The target was serine acetyltransferase from Bacillaceae.

Target sequence: MENLKRDIKVNKFSDPTKACLFITYRLGNWVYYNLKIPLFRELVLFIYKILDLIFIRIINNAQIPARAKIGGGLRLPHGGNGIIIHPNAEIGENCTIFHQVTIGYKDSPTKSYGPPILKNSVYVGAGAKILGDIIIEDESIIGANAVVVKNVPLKSTAVGIPAQIIKQAKK

Starting nanobody (numbered sequentially, as is the target): QVQLVESGGGLVRTGGSLRLSCAASGSISSDVITKWYRQAPGLQREWIATIFDEDFTIYASSVEGRFTGSRENEETVYLYLNNLEPEDTAVYYCEVIDLERALLYWGQGTQVTVSS

All structures and effects described here came from computational prediction, and none was measured.

The first design combined F52L in CDR2 with I97L in CDR3 and was predicted to bind much more weakly than the starting nanobody. Binder F52 had rested against target Y123 and I141, while I97 had only grazed target I141, T157 and I166. The mutant could not be placed on the target with confidence, so its contacts offered no explanation, and the starting sequence remained the parent.

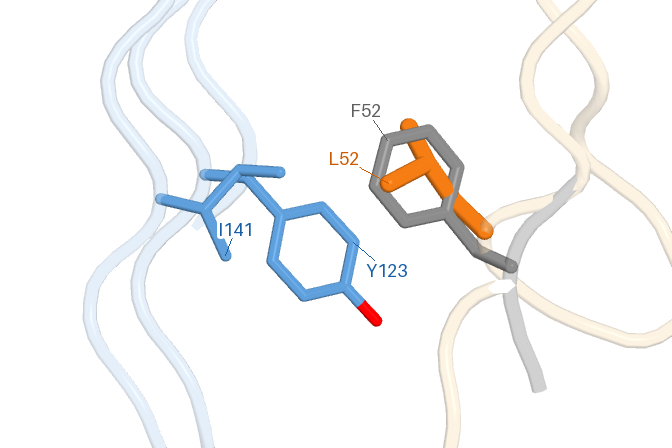
F52L beside target Y123 and I141, with the old side chain in gray, the new one in orange and target residues in blue. The close-ups each come from a single predicted structure, whose polar contacts are dashed; some don't hold up in repeat predictions, and the text doesn't count them.

With F56Y in CDR2 and E100G and L104Y in CDR3, the modelled interaction became much stronger. Binder Y56 lay against target R75 as the phenylalanine had, and position 100 made no consistent contact before or after. Y104 kept the leucine's contacts with target I166, K167 and Q168 and its backbone hydrogen bond to A169, and added a backbone bond to K167. Binder I97 also settled against target T157. The broad tyrosine ring may have steadied CDR3 along the target's C-terminal segment, although the gain could not be assigned to one mutation. This design became the parent.

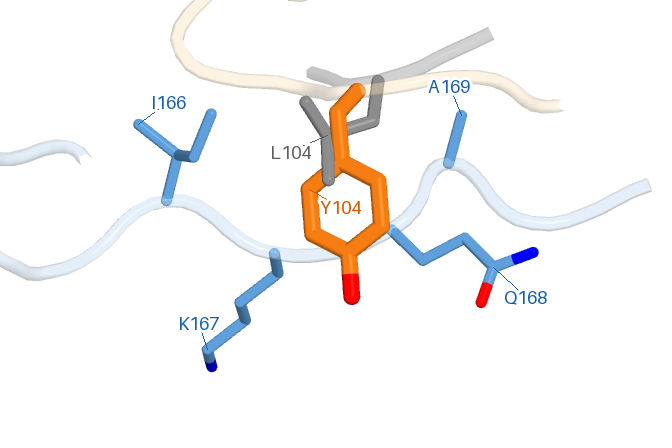
L104Y alongside target I166, K167, Q168 and A169.

Introducing D31F and I33V in CDR1 together with Y56L lowered predicted affinity sharply. Binder F31 made fuller contact with target A144 than the aspartate had, L56 touched both target R75 and Y123, and binder D53 gained a hydrogen bond to that tyrosine. In contrast, V33 brushed only target I141, where the longer isoleucine had met both I141 and Y123. The added contacts did not account for the decline. One possibility was that leucine suited the flat guanidinium group of R75 less well than an aromatic ring. The parent was retained.

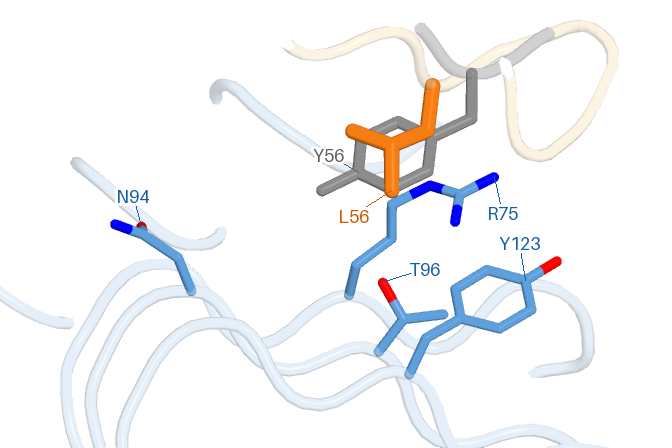
Y56L with target R75, N94, T96 and Y123.

F52L and I97L, now accompanied by A102E in CDR3, were predicted to be helpful. Binder L52 preserved the hydrophobic contacts with target Y123 and I141, and L97 stayed against target T157. Whereas A102 had skimmed target V159, I166 and K167, E102 leaned on V159, presumably through the nonpolar part of its longer side chain. Binder D53 gained a hydrogen bond to target Y123, and Y56 came into contact with the same ring. The two leucines had fared poorly in the starting sequence, so their effect appeared to depend on E102, on the mutations already adopted, or on both. All three mutations were carried forward.

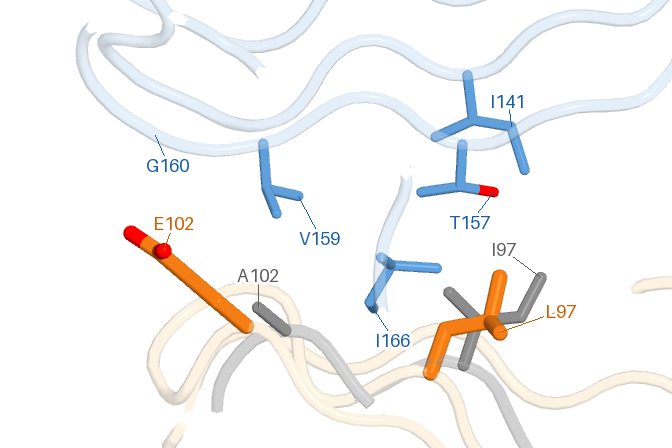
I97L and A102E among target I141, T157, V159, G160 and I166.

Predicted affinity fell steeply for the design carrying D55Y in CDR2, L97D and Y104V, and no reliable complex was obtained. In the parent, binder D55 formed a salt bridge with target K12, which tyrosine could not reproduce. L97D put a charge where a nonpolar side chain had met target T157, and Y104V removed the ring lying along target I166 to Q168. Any of these could have contributed, and none was kept.

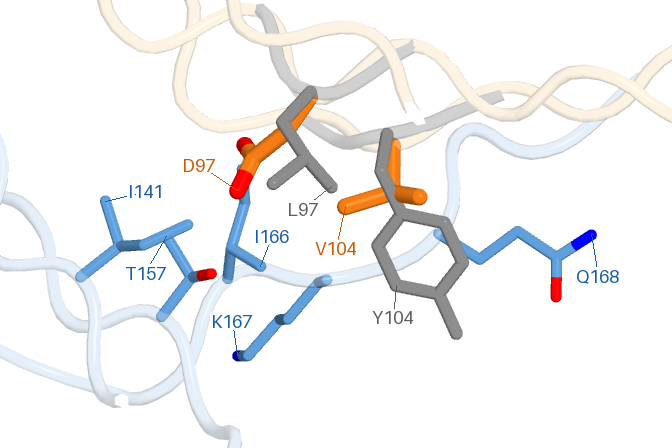
Y104V and L97D, overlaid on the parent's pose, with target I141, T157, I166, K167 and Q168.

The combination of D31E, D53S and D98T was predicted to be very harmful and was discarded. Binder D31 and D98 had been marginal contacts, near target A144 and I166 respectively, but D53 had formed both a salt bridge with target R75 and a hydrogen bond to Y123. Serine is shorter and uncharged, making D53S the likeliest cause, though the mutant's position was too uncertain to confirm this.

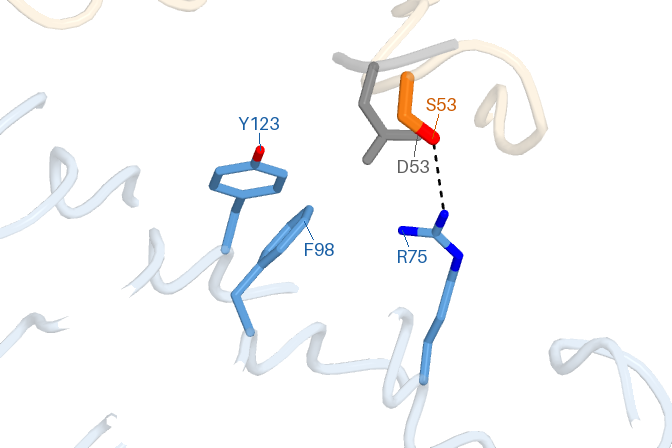
D53S near target R75, F98 and Y123.

A design with Y56F, E102K and Y104L was expected to bind far more weakly than the parent. It restored the starting residues at binder positions 56 and 104, removing a hydroxyl from the ring beside target R75 and Y123 and the entire ring beside target I166 to Q168. It also reversed the charge next to target V159, in a region rich in target lysines. The model found no convincing binding mode, and the parent stood.

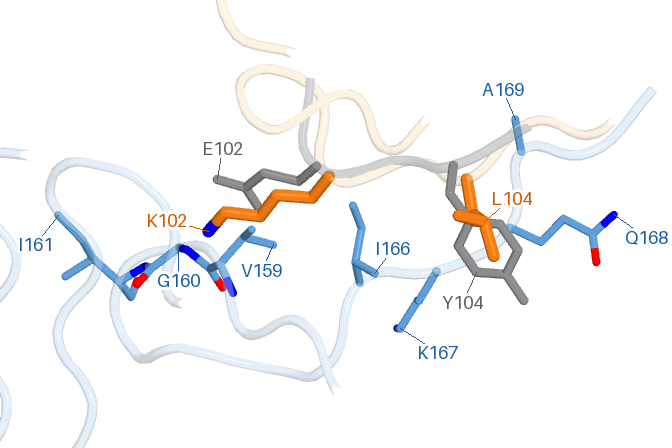
Y104L and E102K, superposed on the parent's pose, with target V159 to I161 and I166 to A169.

The modelled interaction also weakened greatly when D55S was paired with L99F in CDR3. Serine removed the binder charge that had complemented target K12, while phenylalanine may have been too bulky where binder L99 had fitted against target V159. Without a dependable structure, both explanations remained tentative. The design was set aside.

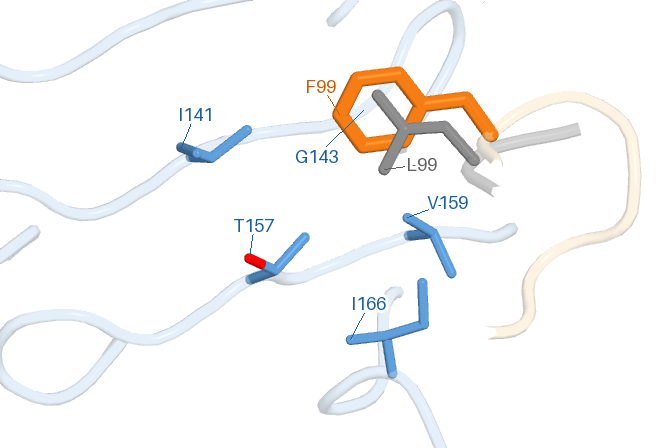
L99F amid target I141, G143, T157, V159 and I166.

K35R in CDR1, D98Y and Y104G together produced a large drop in predicted affinity and left the nanobody's placement unresolved. Binder K35 had lain only lightly against target I141 and K155, as had D98 against target I166. Y104G was the more obvious liability, since glycine gave up all side-chain contact with target I166 to Q168 and could have loosened the backbone that bonded to K167 and A169. The parent was unchanged.

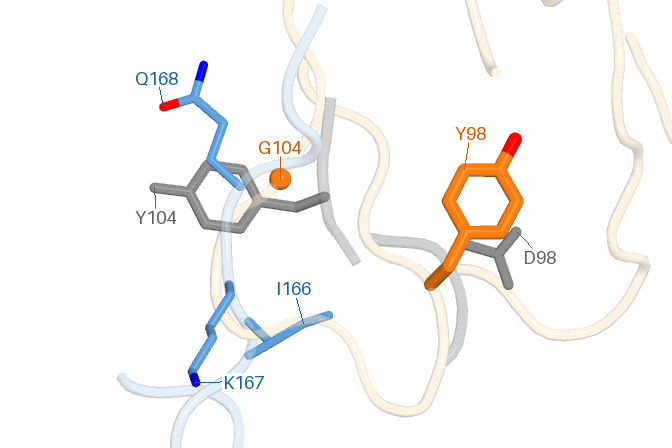
Y104G and D98Y, placed on the parent's pose, beside target I166, K167 and Q168.

The neighboring CDR3 mutations L103A and Y104T were predicted to be strongly harmful. Binder L103 had contacted target A169, continuing the surface that Y104 covered, and both replacements were smaller. Threonine could in principle make the same backbone hydrogen bonds as tyrosine, yet no credible complex emerged, suggesting that this pairing needed support from large side chains. Neither mutation was adopted.

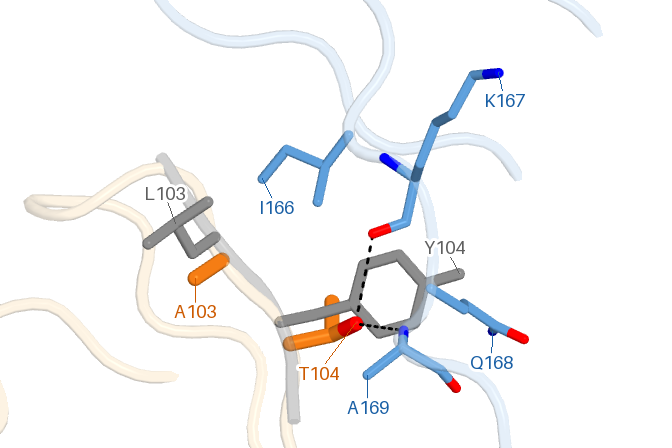
Y104T and L103A along target I166 to A169.

When I33V was combined with E102K, the modelled interaction became much weaker. Binder V33 lost contact with target Y123 and scarcely reached I141, and L97 no longer rested on target T157. K102 still touched target V159 and even added a backbone hydrogen bond to K167. A positive charge near the lysine-rich C-terminus may have outweighed that bond, but this was an inference, as E102 had shown no salt bridge. The parent was kept.

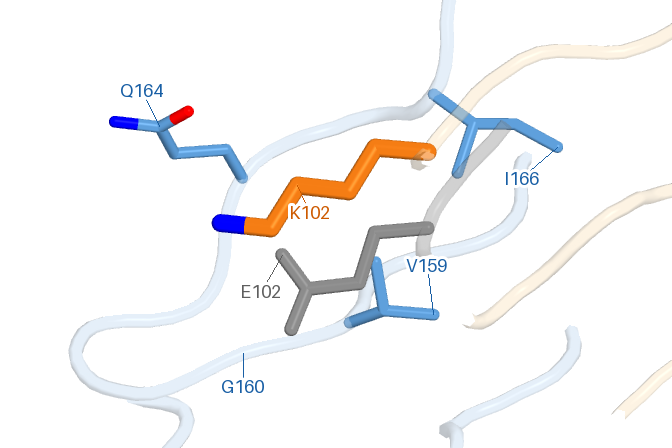
E102K with target V159, G160, Q164 and I166.

For D53W with L99N, predicted affinity dropped markedly and the binding mode was uncertain. Tryptophan replaced the small binder carboxylate that had engaged target R75 and Y123 with a bulky neutral ring, and asparagine presented a polar amide to hydrophobic target V159. Both were plausible mismatches, and the design was not carried forward.

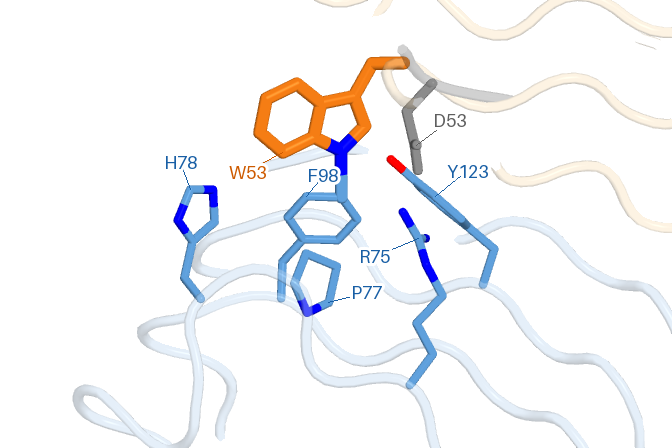
D53W near target R75, P77, H78, F98 and Y123.

The design bearing Y56F and L97F was predicted to bind much more weakly and did not displace the parent. Binder Y56 had lain against target R75 and Y123 with no identified hydrogen bond, so the parent's contacts did not show why its hydroxyl would matter. A rigid ring at binder position 97 may have crowded target T157, but the predicted complex was too unreliable to tell.

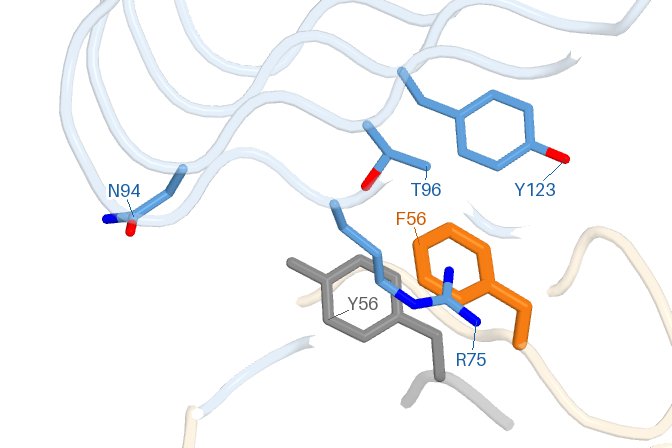
Y56F beside target R75, N94, T96 and Y123.

Y56K, L97M and E102M weakened the modelled interaction severely, leaving no well-defined arrangement of the two proteins. Lysine at binder position 56 exchanged an aromatic ring for a positive charge next to target R75, where repulsion would be expected. The methionines could have supplied nonpolar contact to target T157 and V159, but their individual effects were unknown. These mutations were dropped.

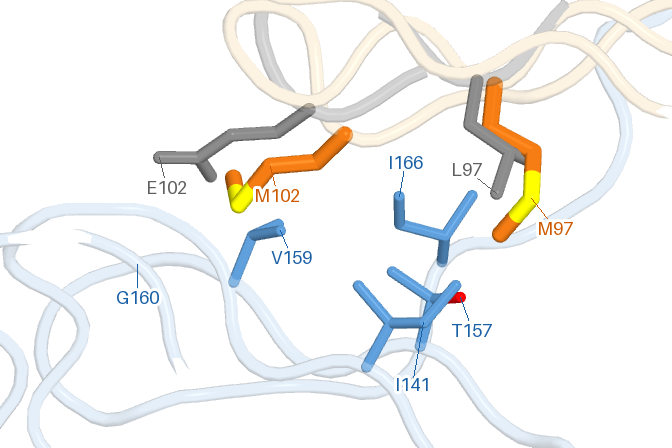
E102M and L97M with target I141, T157, V159, G160 and I166.

Pairing I33V with I58P in CDR2 raised predicted affinity, and this design became the parent. Binder V33 again lost target Y123 and only grazed I141, and neither isoleucine nor proline at position 58 made a lasting contact. The contacts therefore did not explain the gain, although proline might have restrained the backbone near binder Y56. The result suggested that the earlier losses involving I33V owed more to the accompanying mutations than to valine itself.

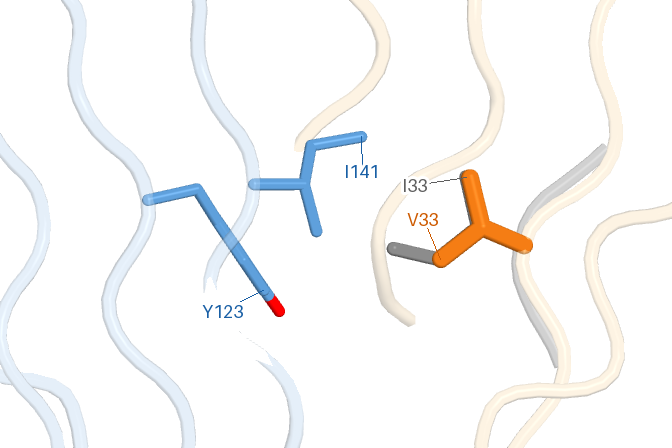
I33V next to target Y123 and I141.

The best design overall carried I33V, F52L, F56Y, I58P, I97L, E100G, A102E and L104Y. It had a confidently modelled interface and was predicted to bind far more tightly than the starting nanobody.

Final sequence: QVQLVESGGGLVRTGGSLRLSCAASGSISSDVVTKWYRQAPGLQREWIATILDEDYTPYASSVEGRFTGSRENEETVYLYLNNLEPEDTAVYYCEVLDLGRELYYWGQGTQVTVSS

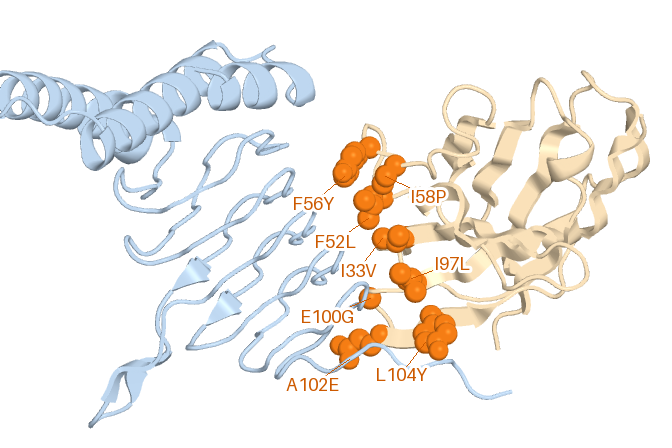
The final complex, with the target in pale blue, the binder in pale orange and side chains that differ from the start as orange spheres.

Taken together, the predictions favored a binder that engaged two regions of the target. In CDR2, they favored aspartates at 53 and 55 opposite target R75 and K12, tyrosine at 56 against target R75 and Y123, and a hydrophobic residue at 52 against target Y123 and I141. In CDR3, they favored leucines at 97 and 99 against target T157 and V159, with glutamate at 102 also meeting V159. Large side chains at binder L103, Y104 and Y105 covered target I166 to A169, with Y104 bonding through its backbone to K167 and A169.

The predictions disfavored designs that removed either CDR2 aspartate, replaced Y56, shrank Y104, placed lysine at 102, or put polar or aromatic residues at 97 or 99. Because every design changed several residues at once, these preferences rested on combinations of mutations and were not established for any position alone.